The target is a nucleotidyltransferase family protein from Micrococcales, possibly a single domain of it.

Target sequence: MVDRLRSAMCPLPHEALERHRDELKGLAAKYGLSNVRVFGSAGEVTDTTQSDLDLLVTRSSDVGLLAIAEFALAAEQMLGVPVDVVTDGGLPADHPIRRSAVAA

Starting nanobody, numbered sequentially along the chain: QVQLVETGGGLVQAGGSLRLSCAASGSTVSTYAMGWFRQAPGKEREFVATIISSGSYTYYADSVKGRFTISRDNGKNMVYLQMHSLKPEDTAIYYCAAASDFGVKYREYYNYWGQGTQVTVSS

In silico complex, binder last:
Amino acid sequence: MVDRLRSAMCPLPHEALERHRDELKGLAAKYGLSNVRVFGSAGEVTDTTQSDLDLLVTRSSDVGLLAIAEFALAAEQMLGVPVDVVTDGGLPADHPIRRSAVAA
Amino acid sequence: QVQLVETGGGLVQAGGSLRLSCAASGSTVSTYAMGWFRQAPGKEREFVATIISSGSYTYYADSVKGRFTISRDNGKNMVYLQMHSLKPEDTAIYYCAAASDFGVKYREYYNYWGQGTQVTVSS
Repeated sequence: MVDRLRSAMCPLPHEALERHRDELKGLAAKYGLSNVRVFGSAGEVTDTTQSDLDLLVTRSSDVGLLAIAEFALAAEQMLGVPVDVVTDGGLPADHPIRRSAVAA
Repeated sequence: QVQLVETGGGLVQAGGSLRLSCAASGSTVSTYAMGWFRQAPGKEREFVATIISSGSYTYYADSVKGRFTISRDNGKNMVYLQMHSLKPEDTAIYYCAAASDFGVKYREYYNYWGQGTQVTVSS
């Protein structure tokens, strides 16, 4: 009950993701991004209404910083929560973010 | 190779303002995302703000949103952090950094770092 009411007024990032999962993956594809994963508090389901949704993505070689920033803003508009985006190309394979991230 | 030098730190009263500057040399930073991080004694270096290469997108840590403004002047190879409404908890060494990839709130994406400038906010 309380979580449902809180979600309706101020959604948790993981709940917003659950509602829009396929749409978010489609949006990412439009910006040349793939392999959308979630990490941080939303990935662990310890998030609050003050948390960002932290996404880990793979970018094609021709996708630049502006396109990734535009995806983050469009995702924020879609989900109604702040979104932060990280690319896997900048992280070693054993990095905690890569190990903890779960498929969206 | 990029070298970054921060200036503008100092002692300021709570509620006051400071402007930090970051001068880049060795190469242009016009294609880099630029960020500010800070480190208080005994704590890990934490993200403050970032601005992408075009200057059209900025991102701020929740603790500074509405009080701090990051900007850049690619023609002068400069990055700035304007700080208003400073609080004692803003006391830290502030570092300028440059990143070539996205993920800009995470220090792992930043390849070049300055030596830092001390900001001390007294109550």

Everything said here about binding comes from computed structures and outcomes, not from measurements.

The first trial combines K105N and Y109V in the binder's CDR3, and predicted binding is weaker than for the starting design. Lys105 forms salt bridges with the target's Asp52, Asp54 and Asp84, while Tyr109 lies against target Val86, Gly90 and Leu91 and hydrogen-bonds to the backbone of Thr87. Asparagine has no charge and valine has no hydroxyl, so either loss could matter. The variant cannot be placed reliably on the target.

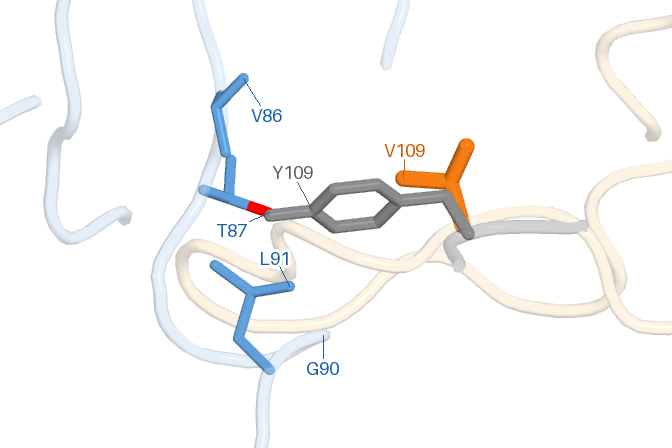
Y109V overlaid on the earlier pose near Val86, Thr87, Gly90 and Leu91, with the old side chain gray, the new one orange and target residues blue. Dashes in these pictures mark polar contacts in a single prediction; the discussion ignores those that don't recur across predictions.

Next come Y57R in CDR2 and D101G in CDR3, and predicted affinity falls. The binder's Tyr57 rests on Ala69 and Leu73 of a target helix, an unpromising place for a charge. Its Asp101 makes a salt bridge with target Arg59 and a hydrogen bond with Thr87, both of which need a side chain that glycine lacks. No clear binding mode emerges, and the starting design remains the running best.

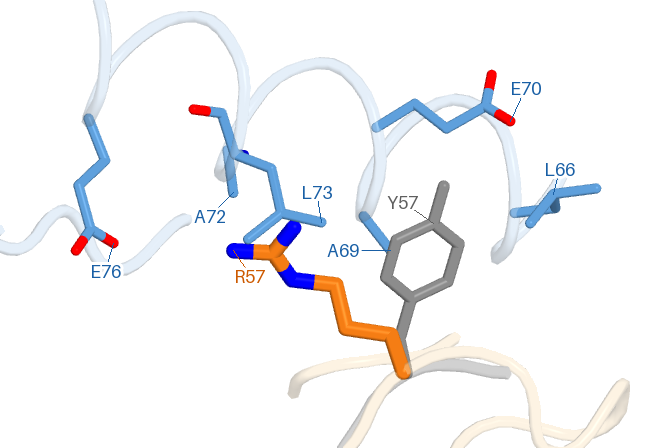
Y57R overlaid on the earlier pose, near target Ala69, Ala72 and Leu73.

With Y59V alone, in CDR2, the nanobody is more likely to bind, by the model. The binder's Tyr59 hydrogen-bonds to target Asp52, whereas valine makes no consistent contact. The contacts do not explain the gain, but that hydrogen bond appears dispensable. Val59 is carried forward in the new running best.

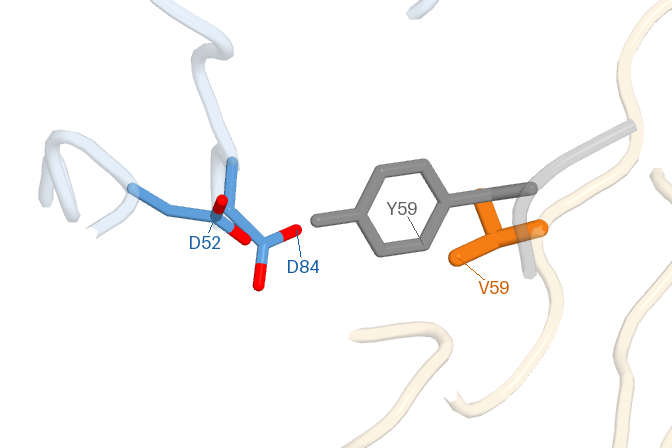
Y59V beside target Asp52 and Asp84.

The fourth trial brings F102V, Y106R and Y109R into CDR3, and the predicted effect is strongly negative. Phe102 nestles among the target's Leu65, Ile68, Ala69 and Val85, and its backbone pairs with that of Thr87. Tyr106 covers target Phe39, Val86 and Ile97. Shrinking one ring and replacing two others with charged side chains probably strips away much of the hydrophobic packing, and the model finds no convincing complex.

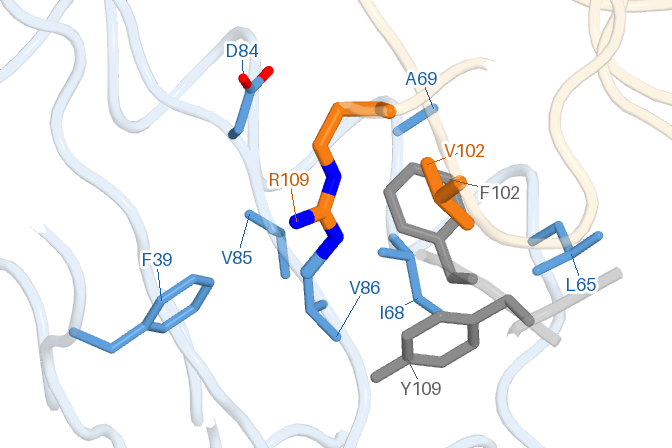
F102V and Y109R, with target residues including Leu65, Ile68, Val85 and Val86.

A variant with I52T and S54F in CDR2 and Y106N in CDR3 is far inferior by the score. In the running best, Ile52 packs against target Leu66 and Ser54 just grazes it. Threonine offers less nonpolar surface, phenylalanine demands more room, and asparagine is small and polar for the patch under Tyr106. With the pose uncertain, none can be singled out.

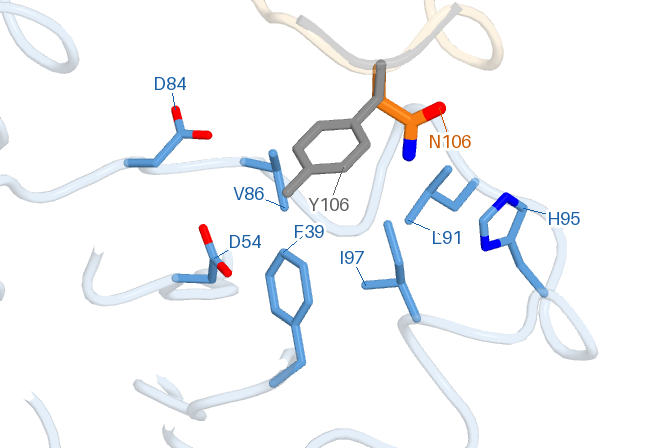
Y106N overlaid on the earlier pose, near target Phe39, Val86 and Ile97.

T31I in CDR1, together with A99S and K105R in CDR3, makes predicted binding much weaker. The binder's Thr31 only brushes target Leu65, Ala99 has no lasting contact, and arginine keeps the charge that pairs Lys105 with target Asp52 and Asp84. The old contacts therefore offer little explanation, and there is no dependable new pose to inspect.

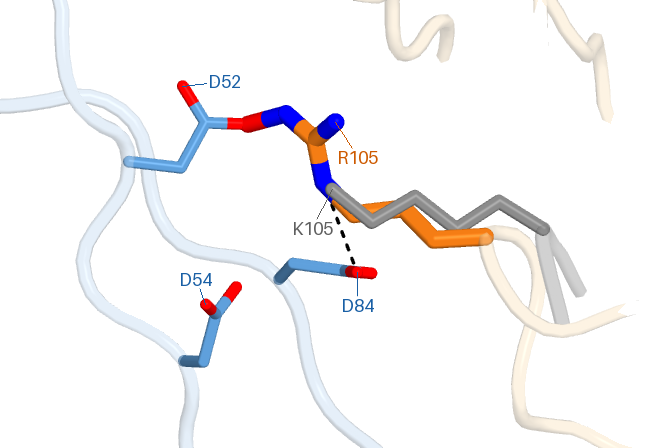
K105R with target Asp52, Asp54 and Asp84.

The seventh trial pairs I52L with F102Y, and the design is less likely to bind, by the model. The binder's residue 52 shifts its contact from target Leu66 to Leu65. Tyr102 touches the same four nonpolar target residues as phenylalanine, but the backbone-to-backbone hydrogen bond with Thr87 is lost. A hydroxyl may sit awkwardly in this pocket, though the leucine could also be responsible.

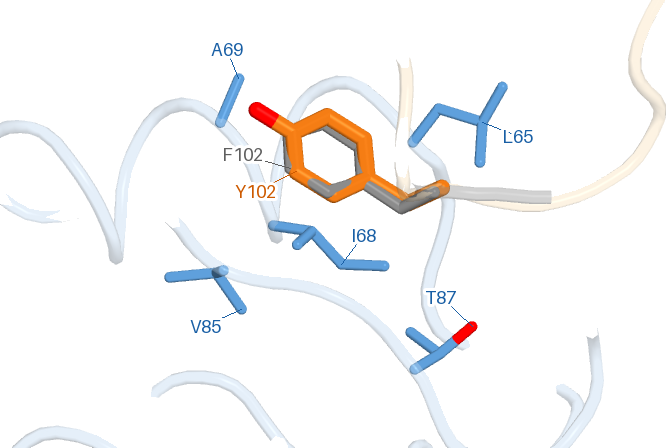
F102Y among target Leu65, Ile68, Ala69, Val85 and Thr87.

When I52T is combined with G103L and Y109H, predicted affinity falls sharply. The binder's Gly103 skims the target strand at Val85 and Val86, where leucine may not fit or may distort CDR3. Threonine and histidine also offer less hydrophobic surface toward target Leu66 and Leu91, respectively. These remain guesses, since the variant settles into no trustworthy pose.

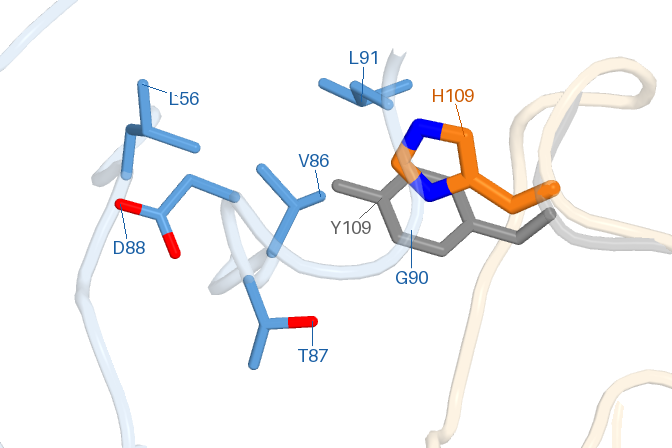
Y109H overlaid on the earlier pose, near target Val86, Thr87, Gly90 and Leu91.

For Y57L with G103D, the predicted effect is large and negative. Leucine keeps the binder's position 57 hydrophobic but loses the flat ring that covers target Ala69 and Leu73. Aspartate puts a charge near the target's Val85 and Val86 and removes glycine's backbone freedom. The resulting complex is too uncertain to show which matters more.

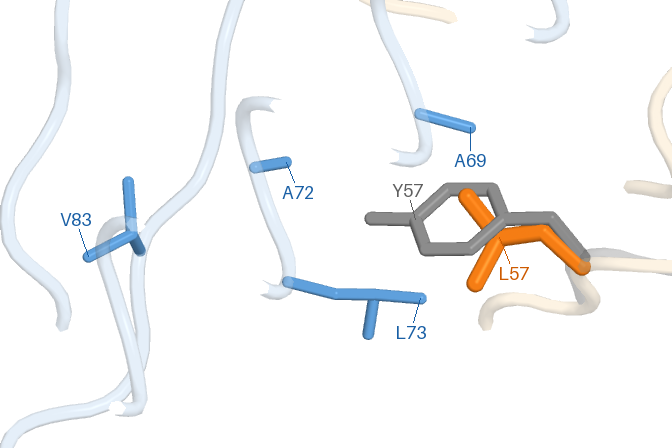
Y57L overlaid on the earlier pose, near target Ala69, Ala72, Leu73 and Val83.

The tenth trial joins Y32Q in CDR1 to K105R, and predicted binding is stronger. The binder's Tyr32 hardly reaches target Leu65, while the more flexible Gln32 packs against it. Arg105 preserves the salt bridges with target Asp52 and Asp84. Either substitution may supply the gain, and both enter the running best. Arginine is evidently acceptable here, which suggests that the sixth trial's setback involves T31I or A99S.

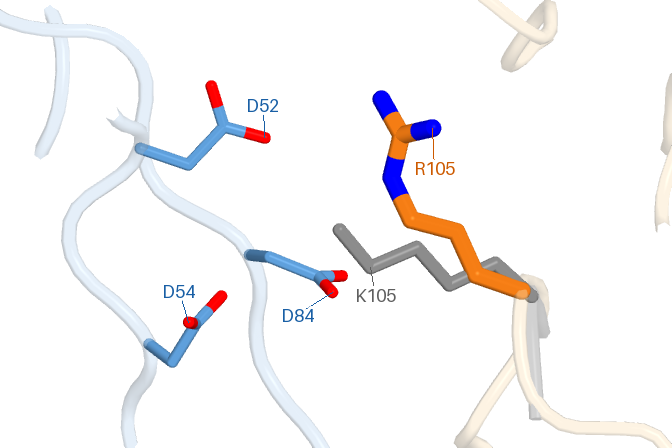
K105R facing target Asp52, Asp54 and Asp84.

With I52F, R105K and Y109H, the design is far less likely to bind, by the model, and its placement is unresolved. Lysine has already been seen to pair with the target's aspartates, so suspicion falls more on the other two. Phenylalanine may crowd target Leu66, and histidine may not reproduce the tyrosine's packing and its hydrogen bond to target Thr87.

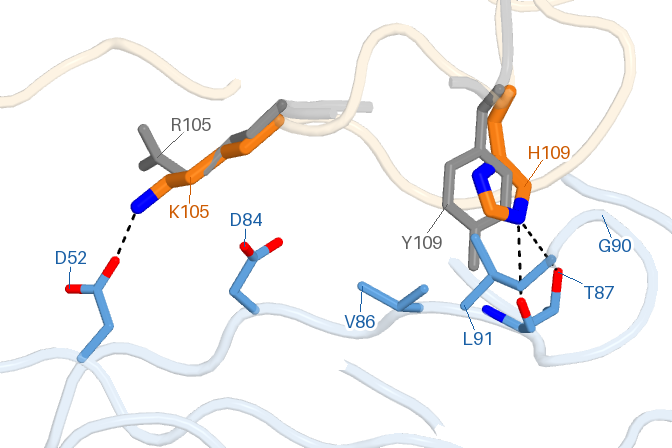
Y109H and R105K, with target residues including Asp52, Asp84, Thr87 and Leu91.

Three CDR3 substitutions, F102K, G103L and Y109F, leave the design far inferior by the score, without a credible pose. Lysine would bring a charge into the nonpolar pocket around target Leu65 and Ile68, which is usually costly. Leucine again adds bulk where the binder has glycine, and Phe109 lacks the hydroxyl to bond with the target's Thr87 backbone.

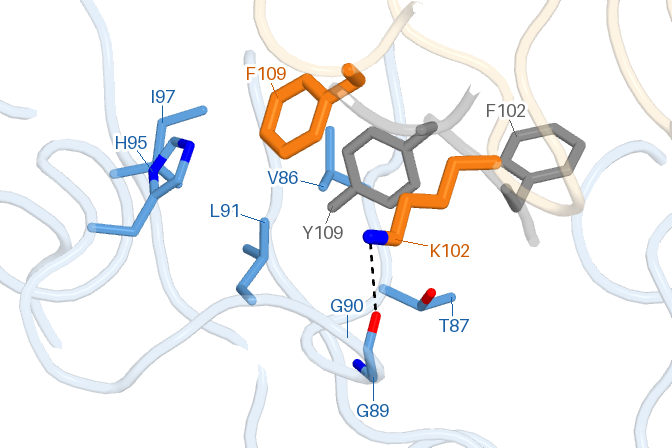
F102K and Y109F, with target residues including Val86, Thr87, Leu91 and Ile97.

The thirteenth trial makes D101E, F102M and Y109T, and predicted affinity rises. The longer Glu101 keeps the salt bridge with target Arg59 and the hydrogen bond with Thr87, and trades a bond to the Gly90 backbone for packing against Gly89 and Gly90. Met102 loses target Val85 but retains the other three pocket contacts and the backbone bonds. Thr109 touches only target Leu91, so tyrosine is not essential there, at least in this combination. All three join the running best, with their separate contributions unknown.

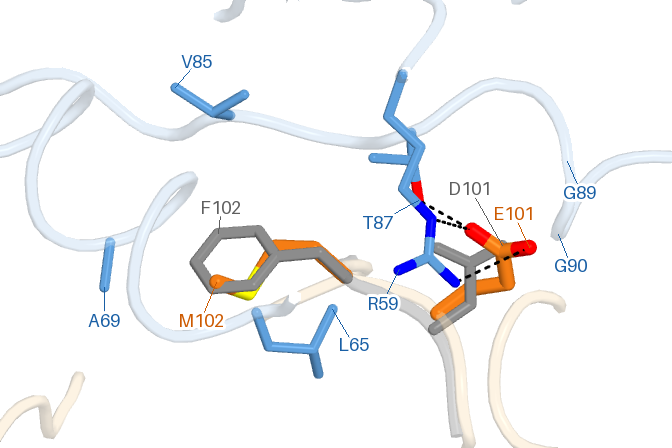
F102M and D101E, with target residues including Arg59, Leu65, Thr87 and Gly90.

M102F, V104L and E108V follow, and the predicted effect is positive. The restored Phe102 regains target Val85 and also packs against Thr87, perhaps filling the pocket better than methionine. Val104 has only a faint contact with target Asp84 and Val85, and Leu104 has no persistent one. Val108 gives up glutamate's hydrogen bond to target His95 but still leans on it. Elsewhere, the binder's Ser54 now packs against target Leu66. This set becomes the running best.

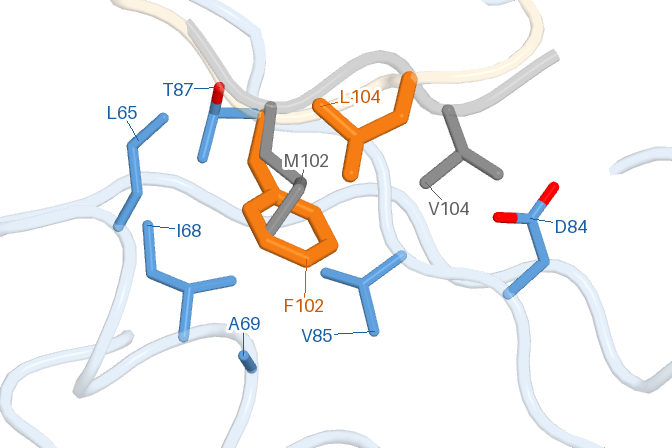
M102F and V104L, with target residues including Leu65, Ile68, Asp84 and Val85.

S54Y is tried on its own, and predicted binding is much weaker. The binder's small Ser54 fits against target Leu66, but tyrosine holds no stable contact with the target. The ring probably cannot occupy the same space, a reading consistent with the earlier variant containing S54F.

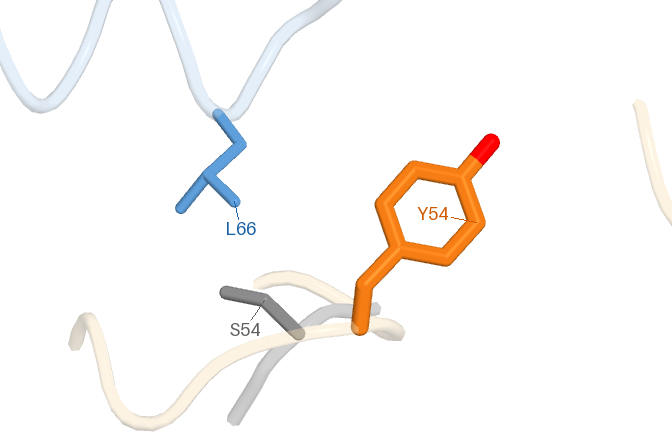
S54Y beside target Leu66.

The pair S54G and V108E is inferior by the score. Glu108 recovers its hydrogen bond to target His95, but Gly54 loses touch with target Leu66, and the binder's Ile52 no longer packs against target Leu65. The lost CDR2 packing may outweigh the regained bond, although the two substitutions are not tested apart.

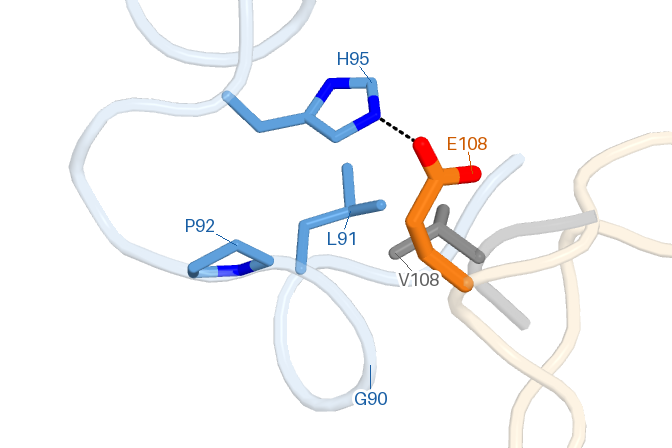
V108E near target Gly90, Leu91, Pro92 and His95.

With S56H and Y57W in CDR2 and F102Y in CDR3, predicted affinity falls steeply. The binder's Ser56 sits at the fringe of target Leu66, and Tyr57 already covers Ala69 and Leu73, so larger side chains may crowd this helix. Tyr102 again brings a hydroxyl to the nonpolar pocket. No well-defined complex is available to test these ideas.

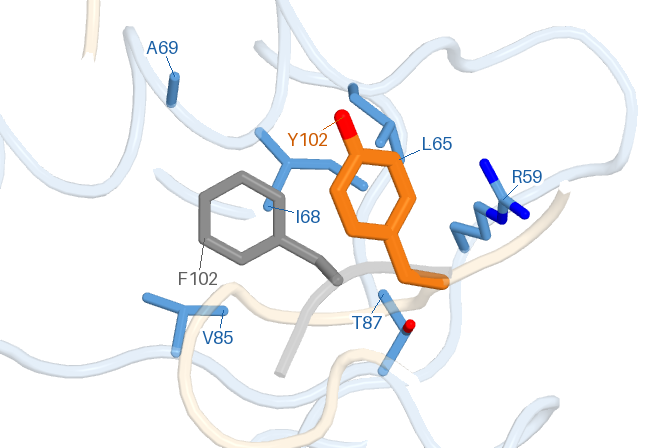
F102Y overlaid on the earlier pose, near target Leu65, Ile68, Ala69 and Val85.

A33G, a single substitution in CDR1, makes the nanobody much less likely to bind, by the model. Alanine and glycine both make only glancing contact with target Leu65, so the contacts do not account for the drop. The lost methyl group may help support the binder's own loops.

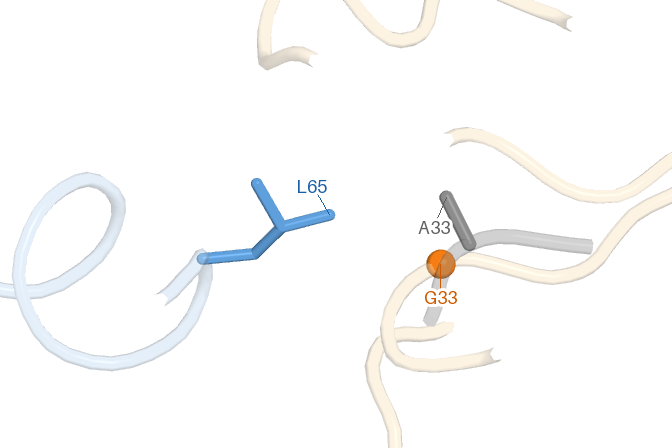
A33G beside target Leu65.

The best design overall comes from the fourteenth trial and carries Y32Q, Y59V, D101E, V104L, K105R, E108V and Y109T. Its interface is confidently modelled, and its predicted binding is far stronger than that of the starting design.

Final sequence: QVQLVETGGGLVQAGGSLRLSCAASGSTVSTQAMGWFRQAPGKEREFVATIISSGSYTVYADSVKGRFTISRDNGKNMVYLQMHSLKPEDTAIYYCAAASEFGLRYRVTYNYWGQGTQVTVSS

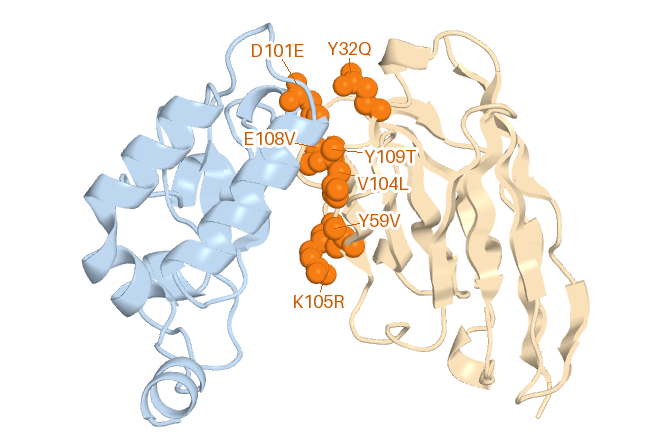
The final complex, with the target pale blue, the binder pale orange and side chains that differ from the start as orange spheres.

For this target, the predictions favor a largely hydrophobic interface centered on CDR3. Binder position 102 wants a large nonpolar side chain, phenylalanine or possibly methionine, among target Leu65, Ile68, Ala69 and Val85, with its backbone bonded to Thr87. An acid at 101 pairs with target Arg59, which also takes a hydrogen bond from the backbone of binder Ser100. Tyr106 covers target Phe39, Val86 and Ile97, and Val108 rests on His95. Along the target helix, the binder's Gln32, Ile52 and Ser54 meet Leu65 and Leu66, while Tyr57 covers Ala69 and Leu73. A positive charge at 105 suits the target's aspartates in earlier designs, though it is not among the final design's consistent contacts.

The predictions argue most directly against tyrosine at binder position 54 and glycine at 33, and favor valine over tyrosine at 59. Less certainly, because they appear only in combinations, they discourage polar or charged side chains at 102, replacing Gly103, and exchanging Ile52, Tyr57 or Tyr106.